# Nanobody mutations against a NIPSNAP domain-containing protein

The target is a NIPSNAP domain-containing protein from Pseudomonadota.

Target sequence: MMKQVIAATLLMGLALPAAAQEREPGKPVAVHFVKFKPGSLDRISEIESKYFDPAAEKVGIRPIIIRMASGDWDRQYIFPMKSMGDLDYTTTPENKAWLAEVDKLAGAPGSAQKLLAEWGGAIVRDKHDFGFSDQK

Starting nanobody, numbered sequentially: QVQLQESGGGLVQAGGSLRLSCAASGSDLSFNVVGWYRQAPGKQRELVAHSGLISPPKYADSVKGRFTISRDNAKNTVYLQMNSLKPEDTAVYYCNAKSRLPYAYALDYWGQGTQVTVSS

Modelled complex:
Amino acid sequence: MMKQVIAATLLMGLALPAAAQEREPGKPVAVHFVKFKPGSLDRISEIESKYFDPAAEKVGIRPIIIRMASGDWDRQYIFPMKSMGDLDYTTTPENKAWLAEVDKLAGAPGSAQKLLAEWGGAIVRDKHDFGFSDQK
Amino acid sequence: QVQLQESGGGLVQAGGSLRLSCAASGSDLSFNVVGWYRQAPGKQRELVAHSGLISPPKYADSVKGRFTISRDNAKNTVYLQMNSLKPEDTAVYYCNAKSRLPYAYALDYWGQGTQVTVSS
Repeated sequence: MMKQVIAATLLMGLALPAAAQEREPGKPVAVHFVKFKPGSLDRISEIESKYFDPAAEKVGIRPIIIRMASGDWDRQYIFPMKSMGDLDYTTTPENKAWLAEVDKLAGAPGSAQKLLAEWGGAIVRDKHDFGFSDQK
Repeated sequence: QVQLQESGGGLVQAGGSLRLSCAASGSDLSFNVVGWYRQAPGKQRELVAHSGLISPPKYADSVKGRFTISRDNAKNTVYLQMNSLKPEDTAVYYCNAKSRLPYAYALDYWGQGTQVTVSS
């Protein structure tokens, strides 16, 4: 059973950059697939471009948004998370900051809730997945 | 459209048991934060049981040891097993599912509620 000795030798031969660089899991991400009501995509895009995206950029949590060219979904959203533990909570300091910024952009308290209700009300179906992205 | 449908409520004598079900359509509950809430007449809606994706389920102190939240992902359904029921458990019970959105706000889905009445 000498294969394990050979594998250990190969691991010892790896040149690692700086000793402080450890092997880590990839960065955790949430993935959200959404199908919207027919005819709603222009309004959804308006809400996102005018309010949701600028707010996300200001608070540093902007997702990657993929407009699907094929398949059963209209949008795929890929959202970085601080940790997988975020999955147990629907509210974080970043979430609260984003909501406050949407209210500010829309000009009144409670606007974010109304815009989210409109955005979410256009959803026919959705799916959430979770994973880890490769480090860049 | 995303919908939650509760069932399994009814009238039961104190000490009895009920199993509430919450079936979802339009969204996959396997990856949602789900919970059961209740509202007694004249009172605010309160959390009963919460099932996150990572941590063990959490329960209100008043129901710990008597109620159990569980999931059947194949049926896209969440359950609340309620044992040793007391008259104080009388309320309308609501299922809630929260989808984490990419903009960091969860979209709440609520069922219509199911009445649970526990007689002395």

All structures and effects on binding here are computed predictions, not measurements.

## 1. Positions 27 and 109

Mutating S to A at position 27 and Y to F at position 109 gives a poorer predicted binder than the starting design, which remains the parent. In the parent, S27 of CDR1 hydrogen-bonds to target D126, while Y109 of CDR3 only grazes target I123 and D126. Losing the serine hydroxyl may matter, but the variant's structure is too uncertain to tell.

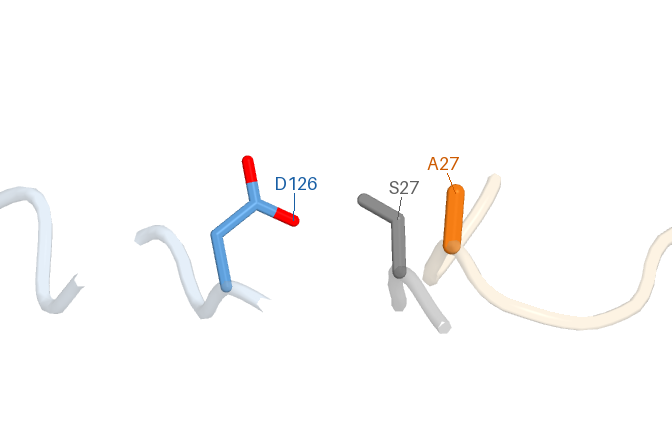
S to A at position 27 beside target D126, with the old side chain gray, the new one orange and the target blue. Here and below, any dashes link polar atoms that lie close in one sampled model; the text goes by what most predictions agree on, which may be fewer bonds.

## 2. Positions 50, 53 and 54

With H to V at position 50, L to N at position 53 and I to Q at position 54, the variant is a comparable predicted binder, and the parent stays. These CDR2 mutations give up packing on target F130 from position 53 and on target L87 from position 54, and binder V50 makes no lasting contact. Both backbone hydrogen bonds to target D88 survive, which may explain the tolerance.

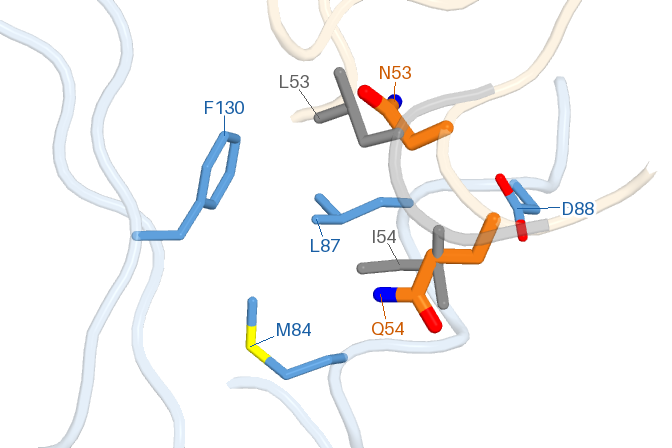
L to N at position 53 and I to Q at position 54, with target M84, L87, D88 and F130.

## 3. Position 53

Changing L to V at position 53 yields a better predicted binder, which becomes the parent. Valine no longer reaches target F130 but keeps its contacts with L87 and D88. In CDR1, binder D28 gains a backbone hydrogen bond to target D126, and binder F31 and N32 meet target D129 and H128, respectively. The smaller side chain may let that loop settle closer.

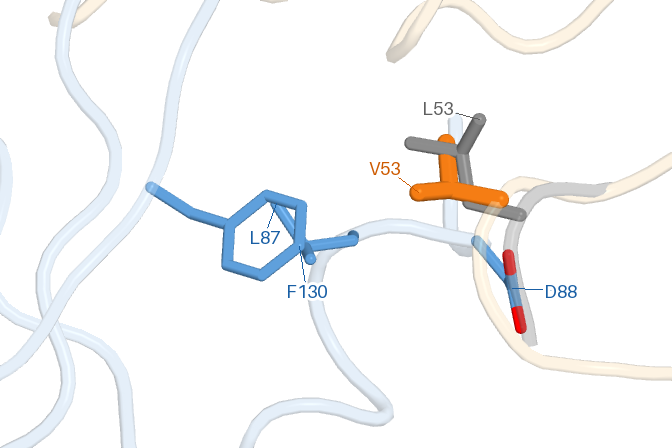
L to V at position 53, with target L87, D88 and F130.

## 4. Position 28

The variant with D to S at position 28 is a poorer predicted binder and is dropped. The aspartate pairs its backbone with target D126 and lies against K127, whose positive charge plausibly suits it. Serine only brushes the target here, and binder N32, L101 and P102 also lose packing.

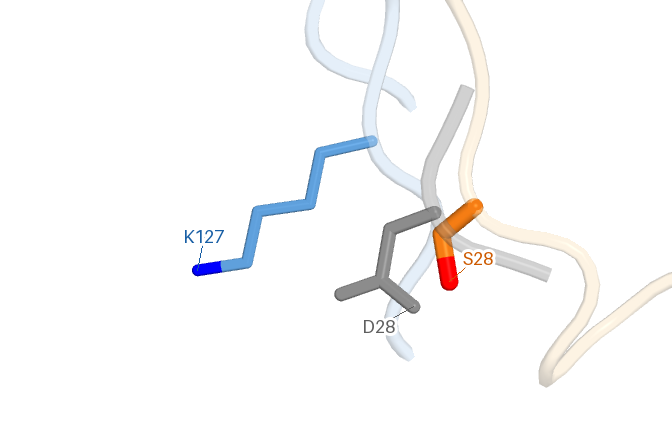
D to S at position 28, with target K127.

## 5. Position 54

Mutating I to Y at position 54 makes a poorer predicted binder, so isoleucine stays. Tyrosine still rests on target M84 and L87 but trades packing on D88 for F130. Binder D28 also loses its backbone bond to target D126, suggesting that the bulky ring disturbs the fit beyond CDR2.

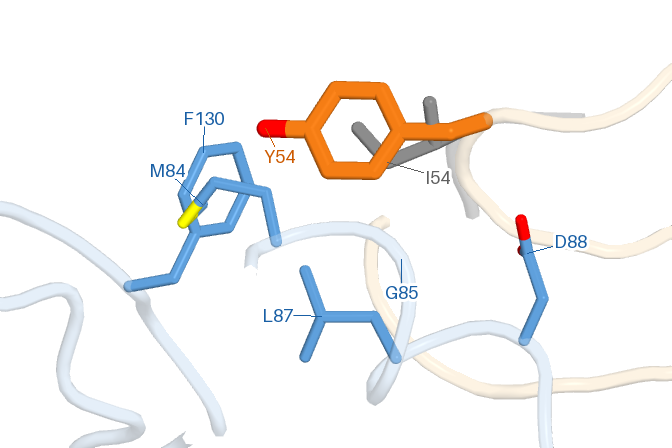
I to Y at position 54, with target M84, L87, D88 and F130.

## 6. Positions 33, 105 and 107

Together, V to L at position 33, Y to F at position 105 and L to I at position 107 give a poorer predicted binder, and none is kept. Binder L33 adds contact with target T90, residue 105 moves from target T91 and L99 to W98 and L116, and residue 107 moves from target G120 to W119. Binder F31 and N32 lose packing, and Y109 loses a hydrogen bond to target D126. No single mutation can be blamed.

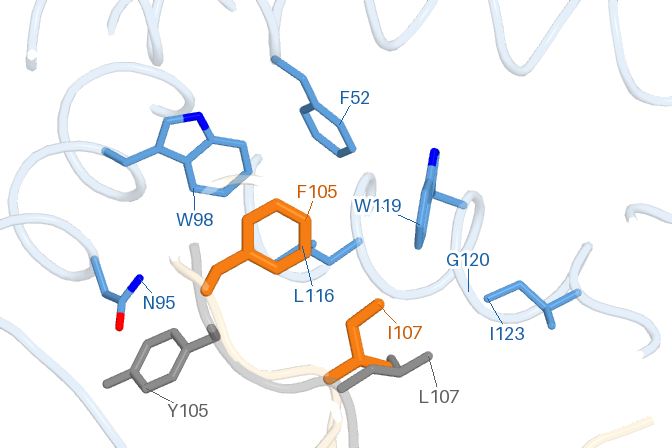
Y to F at position 105 and L to I at position 107, with target W98, L116, W119 and G120.

## 7. Positions 53, 54 and 99

The variant carrying V to T at position 53, I to V at position 54 and S to L at position 99 is a far poorer predicted binder and is discarded. The parent's S99 hydrogen-bonds to target H32, D126 and H128, a polar cluster that leucine's side chain cannot satisfy. The shorter binder V54 also falls short of target M84 and L87. Either loss could contribute, while binder T53 keeps valine's contacts.

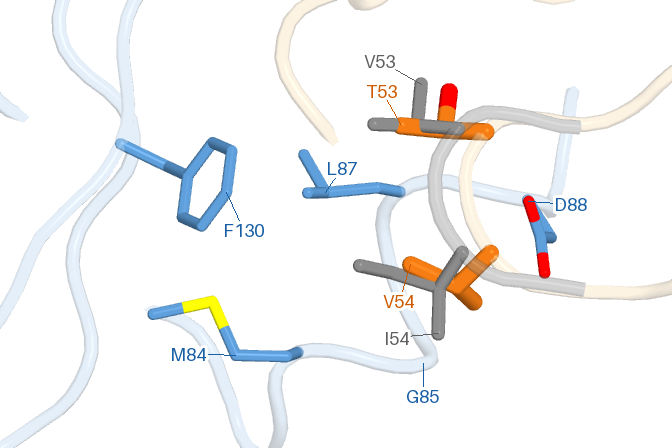
I to V at position 54 and V to T at position 53, with target M84, L87, D88 and F130.

## 8. Positions 53 and 105

Pairing V to I at position 53 with Y to F at position 105 produces a poorer predicted binder, leaving the parent unchanged. Binder I53 reaches target F130, and F105 lies against target T90, N95 and L99. These local contacts do not explain the decline, though binder N32, A104 and Y109 lose interactions elsewhere.

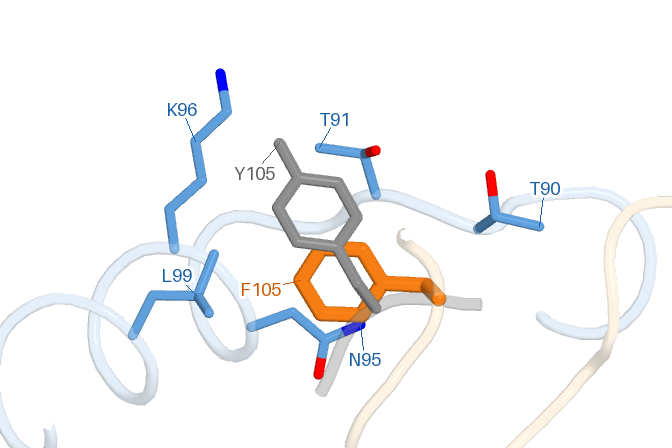
Y to F at position 105, with target T90, T91, N95 and L99.

## 9. Positions 28, 102 and 103

Combining D to S at position 28, P to Y at position 102 and Y to F at position 103 gives a better predicted binder, and all three pass into the new parent. The nanobody shifts on the target. Its Y102 keeps proline's contacts with target Y77 and F79, adds E48, F52, W98 and W119, and takes over the hydrogen bond to target D53 from residue 103. Binder F103 sits among target A56, I61, P63, F79 and W98.

CDR1 rearranges too: S28 pairs with the backbone of target V124, and binder S30 replaces G26 and S27 in bonding to target D126. Fuller occupation of the aromatic pocket plausibly drives the gain, although the mutations are not separated here.

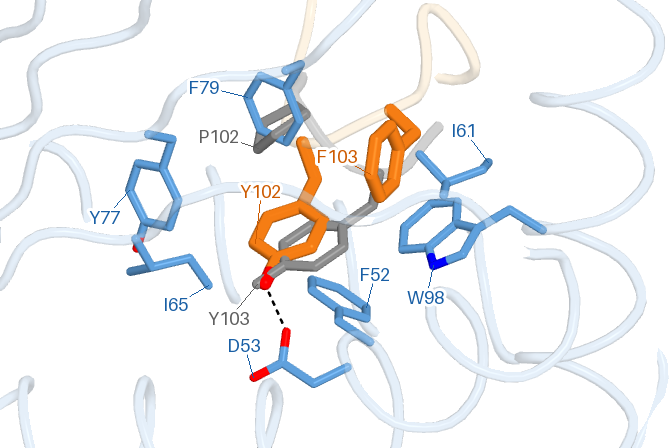
Y to F at position 103 and P to Y at position 102, with target F52, D53, I61, Y77, F79 and W98.

## 10. Position 105

On its own, Y to I at position 105 makes a much poorer predicted binder, so tyrosine is retained. In this parent, Y105 lies against target Y89 and T90 and hydrogen-bonds to the backbone of L87. Isoleucine keeps only the T90 contact, and binder S30 loses a bond to target D126. The site appears to need tyrosine's reach and perhaps its hydroxyl.

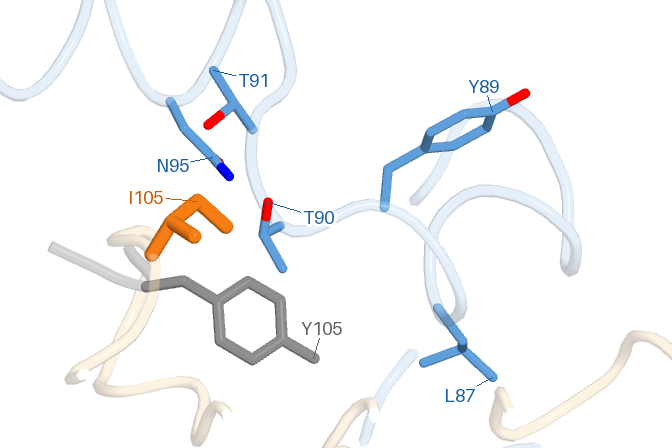
Y to I at position 105, with target L87, Y89 and T90.

## 11. Positions 99, 102 and 103

With S to L at position 99, Y to G at position 102 and F to Y at position 103, the variant is a far poorer predicted binder and is set aside. Glycine gives up the aromatic packing and the bond to target D53. The nanobody shifts, placing its Y103 against target I61, P80, M81 and E94, while binder L99 meets target H128. Losing the ring at 102 is a likely cause, though not isolated here.

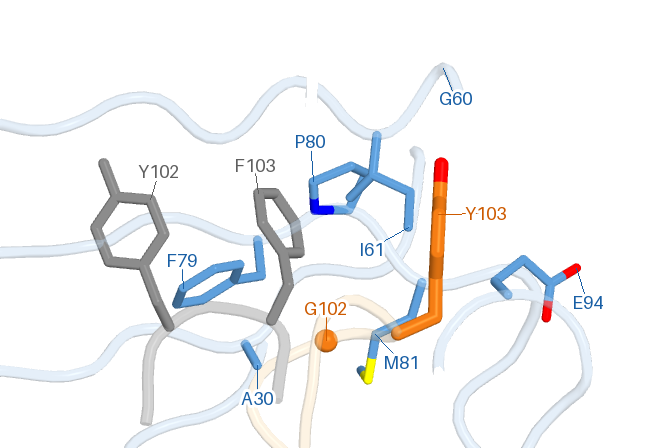
F to Y at position 103 and Y to G at position 102, with the old binder overlaid on the new pose near target I61, F79, P80, M81 and E94.

## 12. Position 30

Changing S to W at position 30 results in a far poorer predicted binder, and the parent stands. Serine bonds to target D126 through both backbone and side chain, whereas tryptophan merely skims target H128. Binder S28, L29 and N32 lose contacts despite gains at F31 and V33. The indole is probably too large for this close approach to the target's strand.

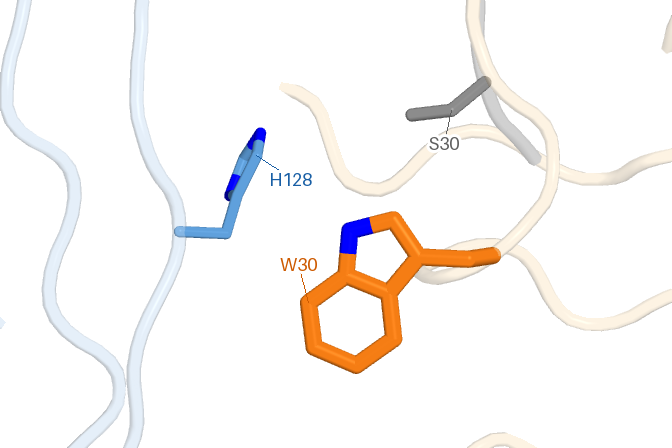
S to W at position 30 near target H128, with the old binder overlaid on the new pose.

## 13. Positions 27, 100 and 101

Mutating S to L at position 27, R to Q at position 100 and L to F at position 101 gives a much poorer predicted binder, which is not kept. The parent's R100 touches target L87 and bonds through its backbone to H128, its L101 rests on target L116 and W119, and its S27 is peripheral. The variant cannot be placed reliably on the target, so the cause is unresolved.

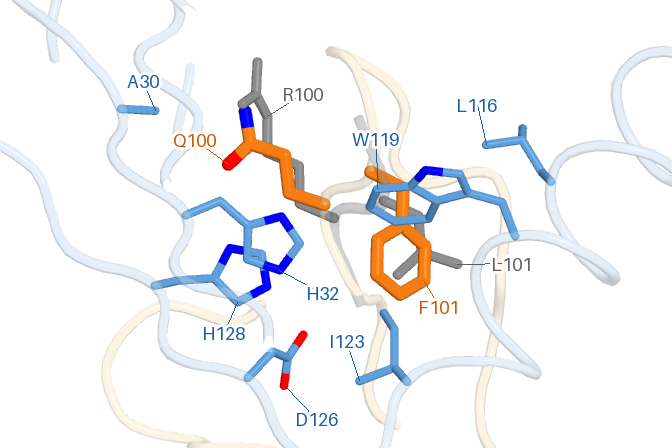
L to F at position 101 and R to Q at position 100, with target L116, W119 and H128.

## 14. Position 102

The single mutation Y to A at position 102 leaves a far poorer predicted binder, so tyrosine stays. Alanine still touches target Y77 and F79 but loses E48, F52, W98, W119 and the bond to D53. The nanobody shifts, and its N32 lets go of target H128. This supports the inference that the tyrosine anchors CDR3.

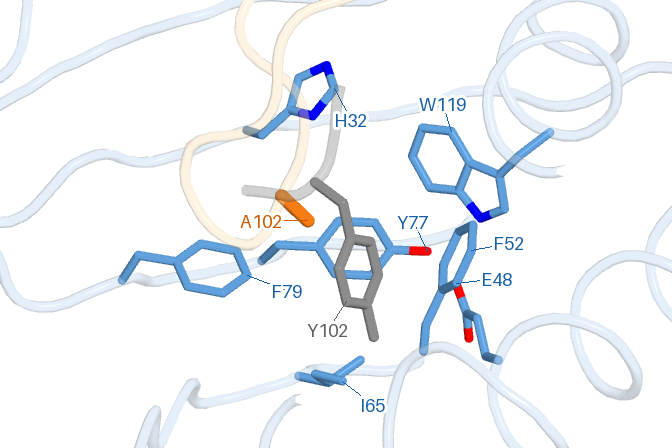
Y to A at position 102, with target E48, F52, Y77, F79 and W119.

## 15. Position 33

With V to I at position 33, the variant is a better predicted binder and becomes the parent. Valine hardly reaches target L87, while isoleucine packs against target D88. The extra carbon may fill a small gap, apparently outweighing the lost backbone bond between binder F103 and target N95.

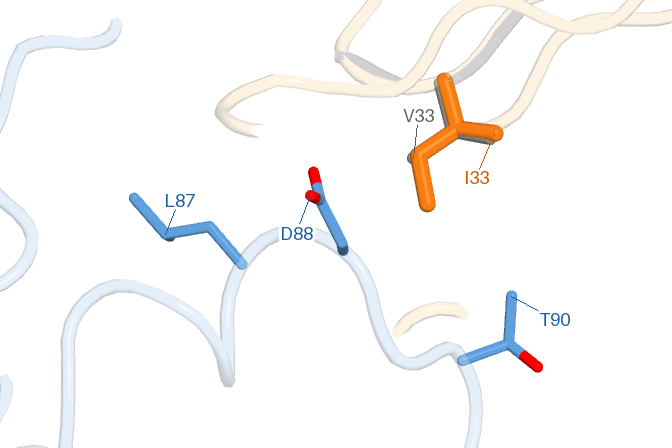
V to I at position 33, with target L87, D88 and T90.

## 16. Positions 33 and 101

Mutating I to L at position 33 and L to A at position 101 yields a better predicted binder, and both are kept. The residues still contact target D88 and W119, respectively. Binder S28 switches its backbone pairing from target V124 to D126, while binder S30 trades its side-chain bond to target D126 for one to the H128 backbone and packs on K127. This adjustment of CDR1 may explain the gain, but neither mutation can be credited alone.

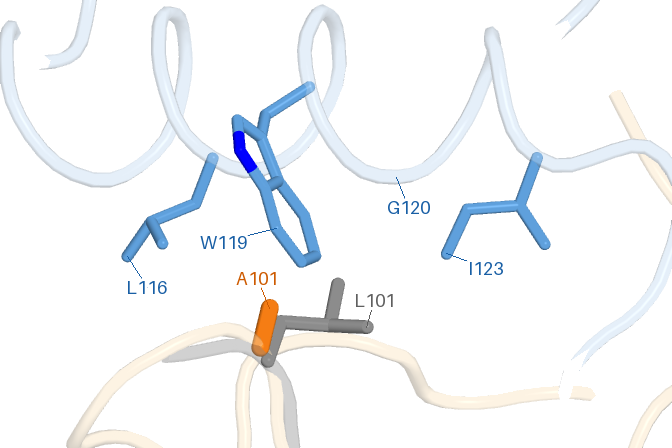
L to A at position 101, with target L116, W119, G120 and I123.

## The final design

Variant 16 is the best overall, a far better predicted binder than the start, with a confidently modelled interface. It differs from the start by carrying S28, L33, V53, A101, Y102 and F103.

Final sequence: QVQLQESGGGLVQAGGSLRLSCAASGSSLSFNLVGWYRQAPGKQRELVAHSGVISPPKYADSVKGRFTISRDNAKNTVYLQMNSLKPEDTAVYYCNAKSRAYFAYALDYWGQGTQVTVSS

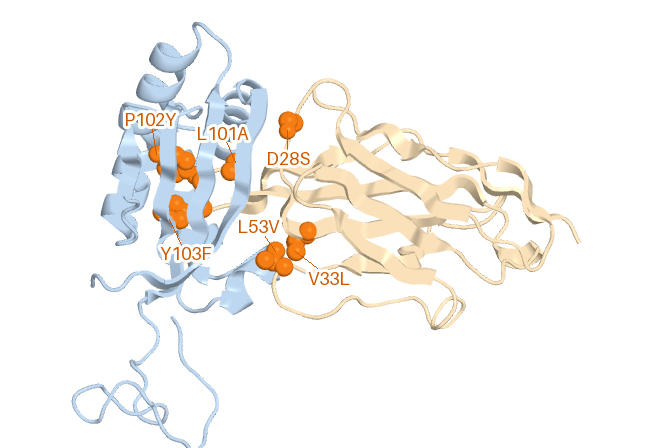
The final complex, with the target pale blue, the binder pale orange and side chains that differ from the start as orange spheres.

## What this target wants

The predictions favor an aromatic CDR3. Tyrosine at 102 fills the target's aromatic pocket and bonds to its D53, phenylalanine at 103 covers the adjacent hydrophobic patch, and tyrosine at 105 reaches the backbone of target L87. Alanine suffices at 101, at least alongside leucine at 33.

In CDR1, they favor a small polar residue at 30 against target D126 to H128, and isoleucine or leucine at 33 against target D88. Context matters, since serine at 28 and leucine at 33 also appear in poorer predicted binders. CDR2 holds target D88 through backbone bonds from positions 53 to 55, with valine at 53 and isoleucine at 54 preferred beside target L87.

The changes to avoid, by these predictions, are shrinking residue 102, replacing tyrosine at 105, and placing bulky aromatic rings at 30 or 54.